Side-chain changes in a nanobody against a Nif11-like precursor

The target was a Nif11-like leader peptide family natural product precursor from Treponema primitia.

Target sequence: MAMHSAIEFIDRIRRDRSFRIAGYSVNTPEQFSAWIKAAGYNFTAGEIDDAFRVILLKAADEEAAEEIKEIRQWYTLQAQGMRS

Starting nanobody, numbered sequentially along the chain: QVQLQESGGGLVQAGGSLRLSCAASGRTSDLYFIGWFRQAPGKEREFVATVFPYSGSTVYADFVKGRFTLSRDNAKNMVYLQMNSLKPEDTAVYYCGAEDIARMGDGDYPNLYWGQGTQVTVSS

Modelled complex:
């Protein structure tokens, strides 16, 4: 499991409309996790949090930063449908 | 509370080297990461280098291009930035910044603690 896989996943969501739409259509956290693994990505919750921070820290402008924050919010909702 | 103190800045000729140190004190177990940033006159503060605790990855800004090396001593709560092959455009105040675990994940942006900064001046 690695942060580089998380970065690749986030980049895929940003750049691949069909992949992004498929991800938006997933209904449960379990299906979401399965979909990510089936697509060839493997990372822990900590690793994708690190990946979002890295990408955000390196963002070139406000538009890029806002895009990453929107993806992070969506990911959190999909992956953590159950809240404590 | 966390306090961050930078040291090691100075005046150096182009091509030279400096080693910056960041000492963290206080509730350091509450920190998510400690990284290096810089701010040149008239510019916004920008990311330079950090290490992330979950992945263990060290990340550098693109302008570093292999010239800087980040290292740390977790027992001493020290983070170092070895800067080699310095250029006049590296002239800036260098800050260490740290993110508090208790504040991460809830807001839109990391809440960073900042040191006072250390001046690096590279002359041609």
């Amino acid at each position: 499991m690695a942060m580089h896989s998380a970065i690749e996943f986030i980049d895929r969501i940003r750049r691949d409309r069909s992949f992004r739409i498929a991800g938006y259509s997933v209904n449960t956290p379990e299906q979401f996790s399965a979909w990510i693994k089936a697509a060839g990505y493997n990372f822990t919750a900590g690793e994708i949090d690190d990946a979002f921070r890295v990408i955000l820290l390196k963002a070139a402008d406000e538009e890029a930063a806002e895009e990453i924050k929107e993806i992070r919010q969506w990911y959190t909702l999909q992956a953590q449908g159950m809240r404590s | 509370q966390v306090q961050l103190q930078e040291s090691g800045g100075g005046l150096v000729q182009a091509g030279g080297s400096l080693r910056l140190s960041c000492a963290a004190s206080g509730r350091t177990s509450d920190l998510y990461f400690i990284g290096w940033f810089r701010q040149a006159p008239g510019k916004e503060r920008e990311f330079v280098a950090t290490v992330f605790p979950y992945s263990g990855s060290t990340v550098y800004a693109d302008f570093v291009k292999g010239r800087f090396t980040l290292s740390r001593d977790n027992a001493k709560n020290m983070v170092y930035l070895q800067m080699n092959s310095l250029k006049p455009e590296d002239t800036a105040v260098y800050y260490c910044g740290a993110e508090d675990i208790a504040r991460m994940g809830d807001g839109d942006y990391p809440n960073l603690y900042w040191g006072q900064g250390t001046q690096v001046t590279v002359s041609s």

All structures and binding effects described here were computed, and experiments might show otherwise.

The starting nanobody was the first template, the best design so far, on which changes were made and judged. Variant 1 combined p.Val59Leu in CDR2 with p.Gly105Asp and p.Tyr109Met in CDR3. The template had no reliable bound position, so the old residues had no assignable contacts. The variant ranked worse. Its placement was also uncertain, leaving the result unexplained.

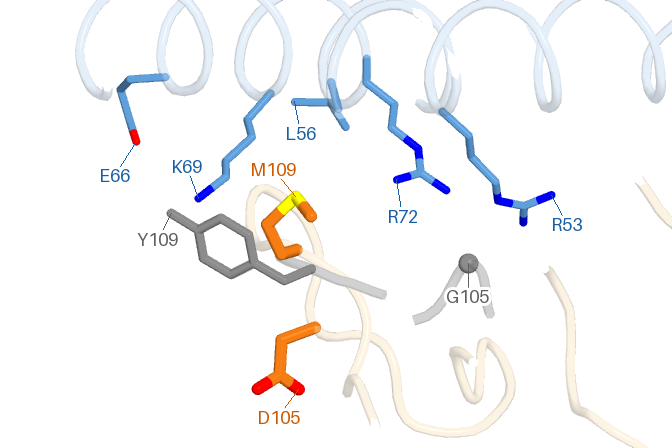
Changes p.Tyr109Met and p.Gly105Asp (old side chains gray, new orange) are shown with target Arg53, Leu56, Lys69 and Arg72 (blue). The close-ups each come from a single predicted structure, whose polar contacts are dashed; only those that persist from model to model count as bonds in the text.

Variant 2 introduced p.Ser55Phe in CDR2 and p.Asp108Pro in CDR3, again at sites without known partners. It was a poorer predicted binder. Adding an aromatic ring to one loop and a rigid proline to the other yielded no settled interface.

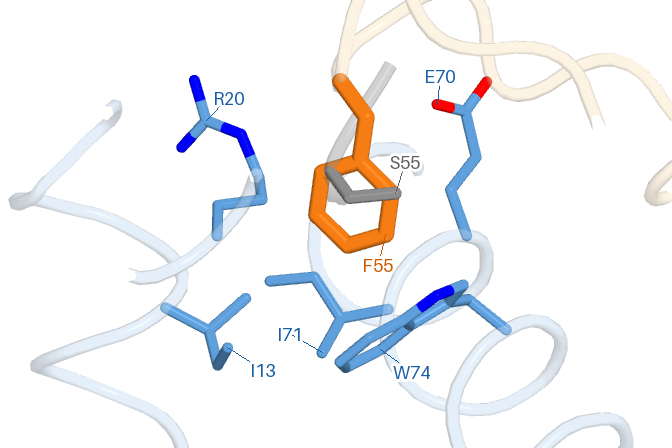
Change p.Ser55Phe is shown with target Ile13, Arg20, Ile71 and Trp74, with the template overlaid on the variant's pose.

Variant 3 placed two aromatics in CDR3, p.Glu99Tyr and p.Pro110Trp, where contacts were likewise undefined. The pair was predicted to diminish binding. The larger side chains produced no convincing pose.

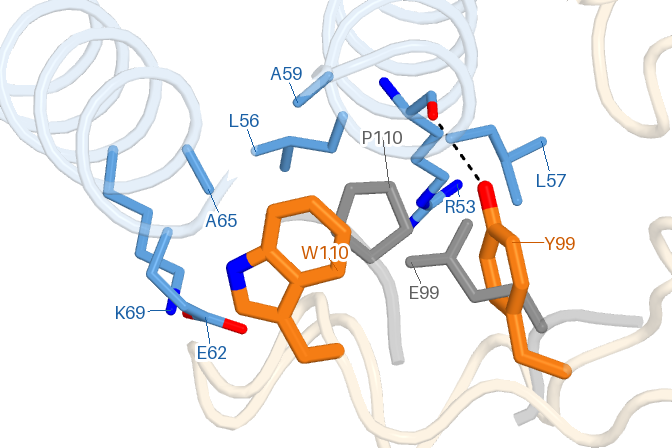
Changes p.Pro110Trp and p.Glu99Tyr are shown with target Arg53, Leu56 and Leu57, with the template overlaid on the variant's pose.

Variant 4 altered two CDR3 residues with no established contacts, through p.Gly105Asn and p.Asp108Gly. It ranked better and became the template. A credible pose emerged, with Asn105 grazing target Arg53 and Gly108 grazing target Arg53 and Leu56. Such light contacts explained little, although moving the flexible glycine may have let the loop fit against the target helix.

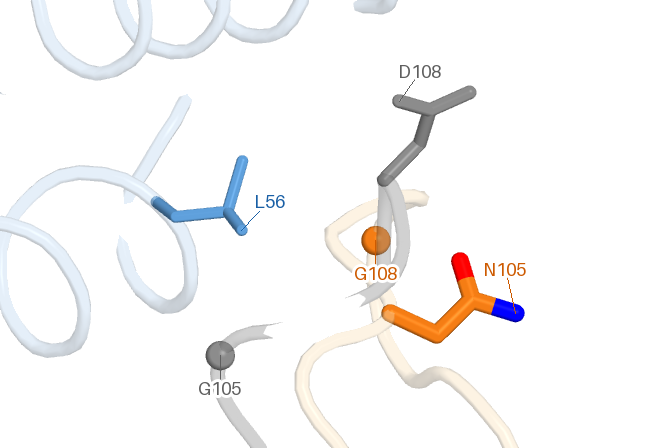
Changes p.Gly105Asn and p.Asp108Gly are shown with target Leu56, with the preceding template overlaid on the variant's pose.

Variant 5 paired p.Ser57Tyr in CDR2 with p.Ile101Val in CDR3. Ser57 had rested against target Met3, while Ile101 had no consistent partner. This nanobody was a poorer predicted binder. Its pose was unreliable, so neither change could be singled out.

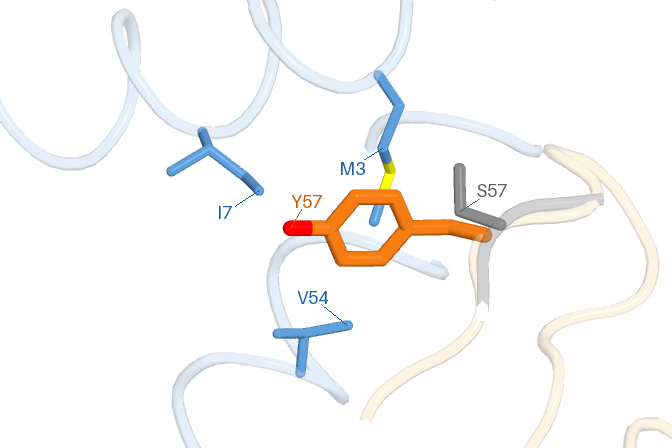
Change p.Ser57Tyr is shown with target Met3, Ile7 and Val54.

Variant 6 carried p.Phe52Arg in CDR2 and p.Asp106Phe in CDR3. Phe52 had lain against target Asp50, Arg53, Val54 and Leu57, whereas Asp106 made no lasting contact. The variant ranked far worse. No dependable pose remained. Arginine plausibly suited the site badly, bringing positive charge beside target Arg53 and two hydrophobic residues, though the second change may have contributed.

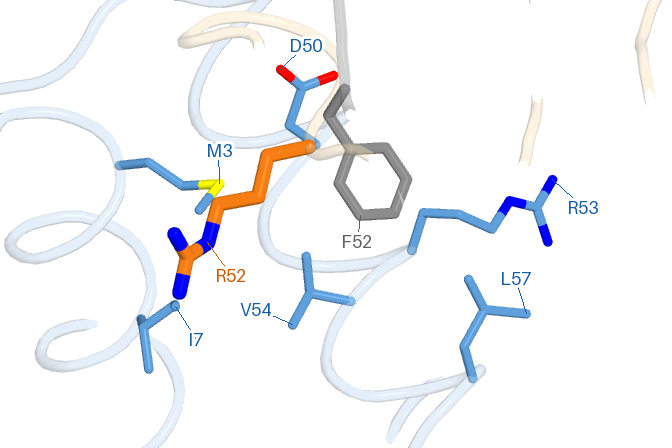
Change p.Phe52Arg is shown with target Asp50, Arg53, Val54 and Leu57, with the variant overlaid on the template's pose.

In variant 7, p.Pro53Arg in CDR2 accompanied p.Tyr109Ile in CDR3. Pro53 had brushed target Asp50, and Tyr109 had brushed target Leu57. The changes were predicted to diminish binding. The pose became uncertain, despite the apparent chance for a salt bridge to Asp50. Losing proline's backbone constraint was one possible cause.

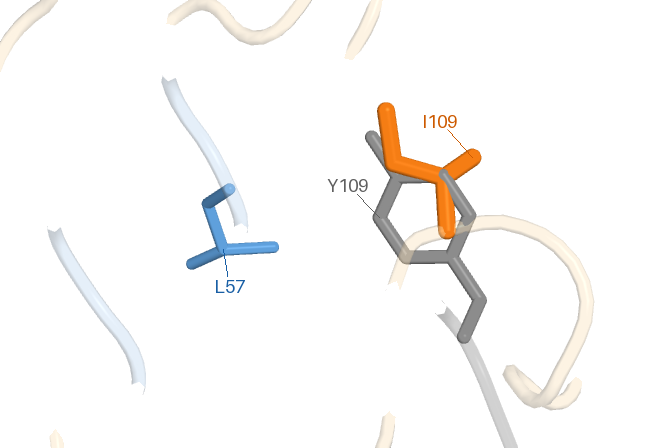
Change p.Tyr109Ile is shown with target Leu57.

Variant 8 combined p.Phe33Leu in CDR1, p.Ser55Thr and p.Ile101Val. Ser55 had touched target Met3 and hydrogen-bonded to target Asp50 through both backbone and side chain; the other two had no persistent contacts. It ranked worse. The pose was again unreliable, and since threonine retained a hydroxyl, the known contacts offered no clear explanation.

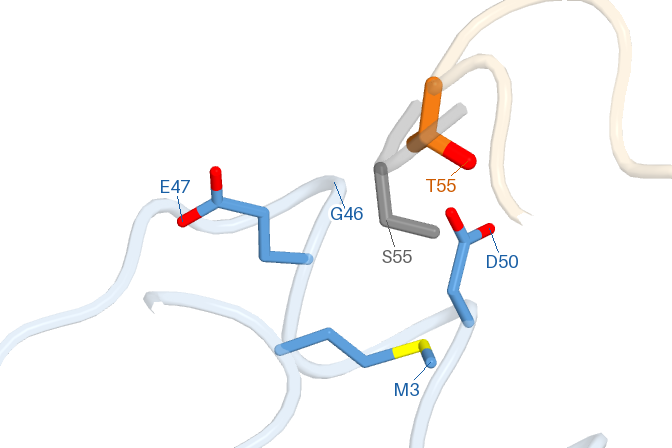
Change p.Ser55Thr is shown with target Met3, Glu47 and Asp50, with the variant overlaid on the template's pose.

Variant 9 brought together p.Ser55Thr, p.Ser57Tyr and p.Ile101Val. Both serines had touched target Met3, Ser55 had bonded to target Asp50, and Ile101 had lacked a regular partner. This was a far better predicted binder and became the template. Thr55 kept the side-chain hydrogen bond, lost the backbone one, and packed against target Met3, Glu47 and Asp50. Tyr57 covered target Met3 and Val54, while Val101 still made no steady contact. Nanobody Tyr32 gained packing against Asp50, as nanobody Tyr54 lost its packing and backbone bond there.

Only p.Ser55Thr separated this design from variant 5, so threonine was decisive in that background. Yet it had not sufficed in variant 8, which lacked Tyr57 and carried Leu33. The two enlarged CDR2 side chains may have needed each other to seat the loop.

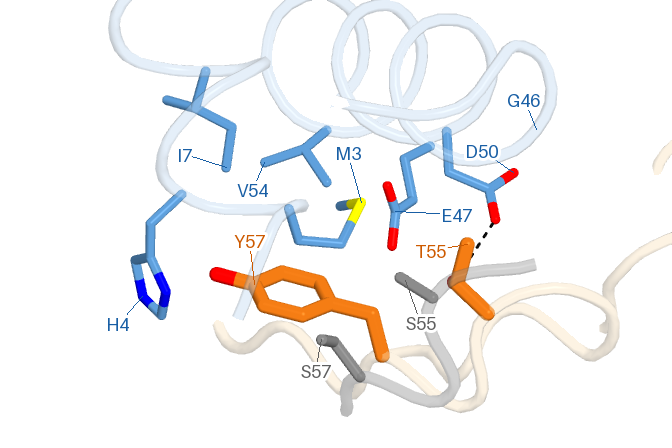
Changes p.Ser55Thr and p.Ser57Tyr are shown with target Met3, Glu47, Asp50 and Val54.

Variant 10 introduced p.Thr50Trp and p.Val59Thr in CDR2, with p.Met104Thr in CDR3. Val59 had packed against target Val54 and Lys58; Thr50 had skimmed target Leu57, and Met104 target Arg53 and Arg72. It ranked far worse. The model could no longer place it reliably. Tryptophan may have crowded the interface, or Thr59 may have put a hydroxyl against a nonpolar surface.

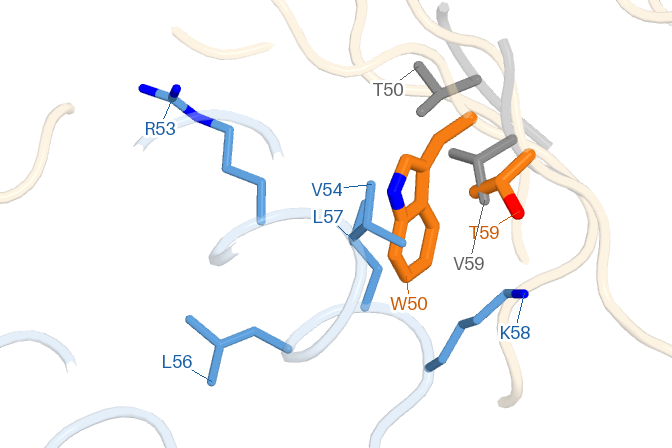
Changes p.Val59Thr and p.Thr50Trp are shown with target Val54, Leu57 and Lys58, with the variant overlaid on the template's pose.

Variant 11 replaced two tyrosines, through p.Tyr57Arg and p.Tyr109Phe. Tyr57 had covered target Met3 and Val54, and Tyr109 had lightly touched target Leu56 and Lys69. The pair was predicted to diminish binding greatly. No clear pose survived. A charged arginine seemed ill suited to the hydrophobic patch, although the loss of Tyr109's hydroxyl was not tested separately.

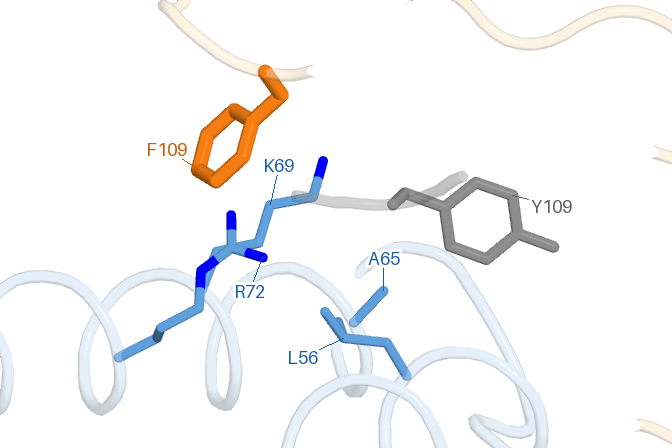
Change p.Tyr109Phe is shown with target Leu56, Lys69 and Arg72, with the variant overlaid on the template's pose.

Variant 12 joined p.Phe52Trp to the CDR3 change p.Glu99Ile. Phe52 had contacted target Asp50, Arg53, Val54 and Leu57, and Glu99 had formed a salt bridge with Arg53. The result was a much poorer predicted binder. Its placement was uncertain. Isoleucine could not supply the charge pairing, and tryptophan may have been too large for the site.

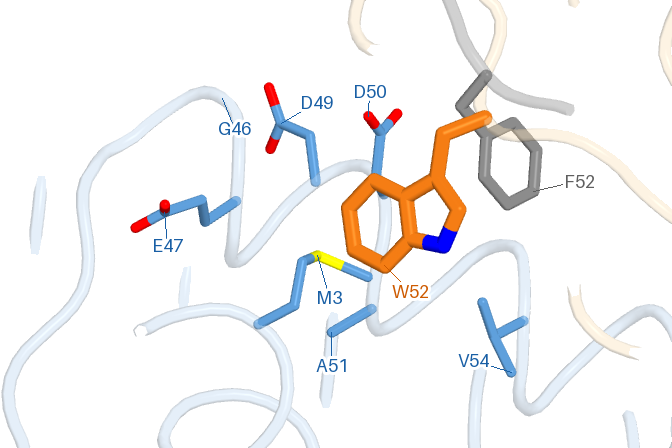
Change p.Phe52Trp is shown with target Met3, Asp50 and Val54, with the variant overlaid on the template's pose.

Variant 13 carried p.Tyr32Phe in CDR1 and p.Gly107Asp in CDR3. Tyr32 had hydrogen-bonded to target Asp50 and packed against it and Arg53; Gly107 had grazed target Lys69 and Arg72. It ranked far worse, with no trustworthy pose. Phenylalanine lacked the hydroxyl that probably supplied the bond, and aspartate may have strained the loop despite the nearby positive charges.

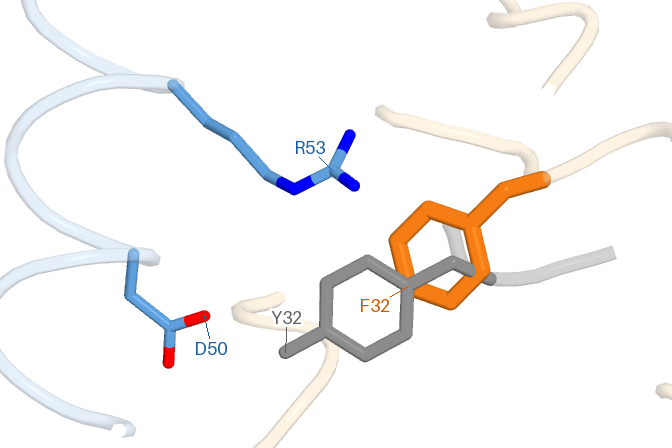
Change p.Tyr32Phe is shown with target Asp50 and Arg53.

Variant 14 combined the reversion p.Tyr57Ser with p.Gly108Ser. Tyr57 had lain on target Met3 and Val54, while Gly108 had just reached target Leu56, Lys69 and Arg72. These changes were predicted to diminish binding sharply. The pose became unreliable, perhaps because Ser57 covered less hydrophobic surface or Ser108 restricted the loop.

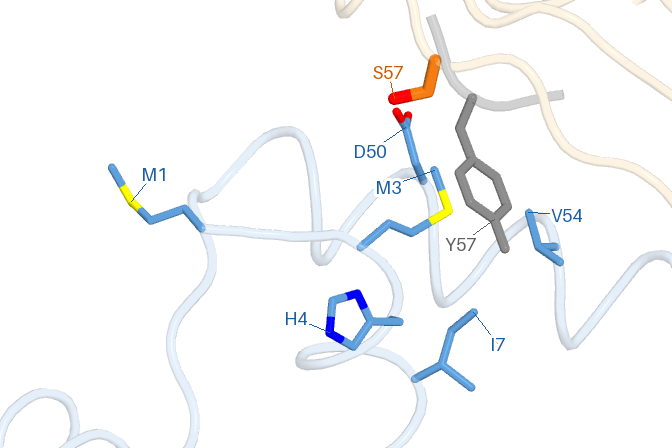
Change p.Tyr57Ser is shown with target Met3, Ile7 and Val54.

Variant 15 altered adjacent CDR3 residues with p.Tyr109Asn and p.Pro110His. Tyr109 had made glancing contact with target Leu56 and Lys69, and Pro110 with target Leu57. It was a far poorer predicted binder. No firm pose was found, and the two polar replacements may have matched the target's leucines poorly.

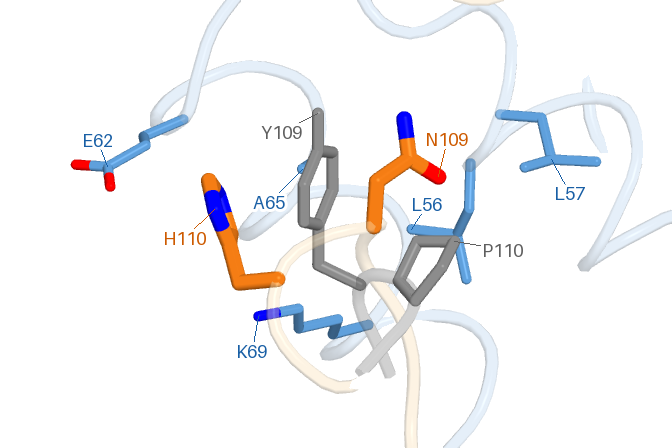
Changes p.Tyr109Asn and p.Pro110His are shown with target Leu56, Leu57 and Lys69, with the variant overlaid on the template's pose.

Variant 16 introduced p.Ala102Ser and p.Pro110Ile in CDR3. Ala102 had no stable contact, and Pro110 had only skimmed target Leu57. The pair was predicted to boost binding and was kept. Ile110 packed against target Arg53, Leu56 and Leu57, nanobody Tyr109 settled against target Lys69, and Ser102 had no steady partner. A branched aliphatic side chain probably suited the leucines better than proline or the tryptophan and histidine tried earlier, though no variant isolated it.

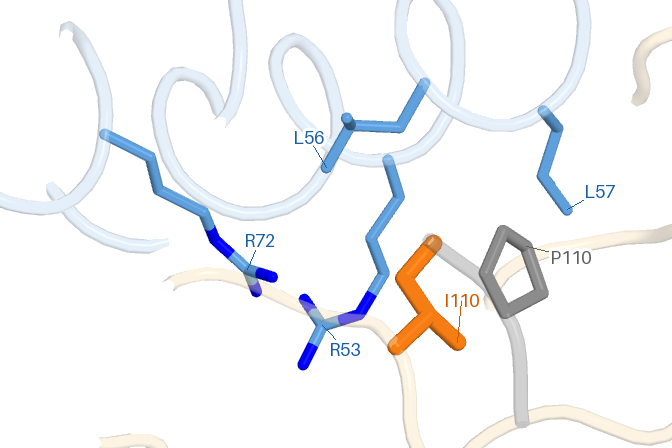
Change p.Pro110Ile is shown with target Arg53, Leu56, Leu57 and Arg72.

Variant 16 was the best design overall and ranked far better than the start, although its interface was predicted with only moderate confidence. It retained p.Ser55Thr, p.Ser57Tyr, p.Ile101Val, p.Ala102Ser, p.Gly105Asn, p.Asp108Gly and p.Pro110Ile.

Final nanobody: QVQLQESGGGLVQAGGSLRLSCAASGRTSDLYFIGWFRQAPGKEREFVATVFPYTGYTVYADFVKGRFTLSRDNAKNMVYLQMNSLKPEDTAVYYCGAEDVSRMNDGGYINLYWGQGTQVTVSS

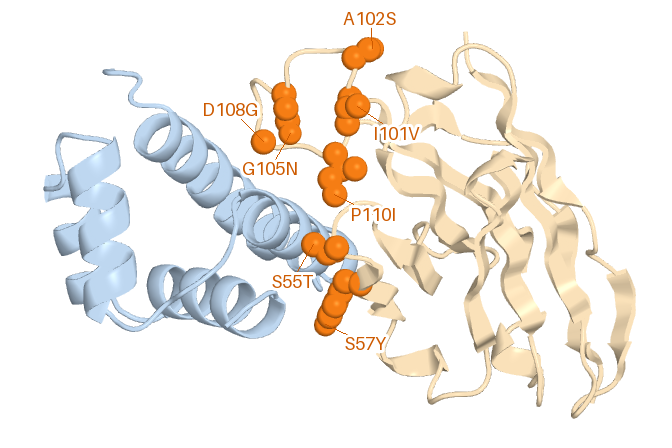
The final complex is shown with the target pale blue, the nanobody pale orange and side chains differing from the start as orange spheres.

The predictions favored a binder that covered the target's helical surface from Asp50 to Lys58 with nonpolar side chains and paired with its charges. Nanobody Phe52 lay across target Asp50, Arg53, Val54 and Leu57. Tyr57 and Val59 added cover for target Val54, with Tyr57 also reaching Met3, while Ile110, Phe33 and framework Phe37 and Phe47 gathered around target Leu57. The hydroxyl-bearing Tyr32 and Thr55 bonded to target Asp50, and the acidic Glu99 and framework Asp62 formed salt bridges with target Arg53 and Lys58, respectively. In CDR3, Asp106 made a backbone hydrogen bond with target Gln73, and Gly108 and Tyr109 did so with Arg72.

The predictions thus favored aromatics at nanobody positions 52 and 57, hydroxyls at 32 and 55, an acid at 99, glycines at 107 and 108, and a branched hydrophobe at 110. They disfavored variants that put charged or polar groups on the hydrophobic patches, placed tryptophan at 50, 52 or 110, or removed partners of target Asp50 and Arg53. Because changes always came in groups, these preferences applied more securely to combinations than to single residues.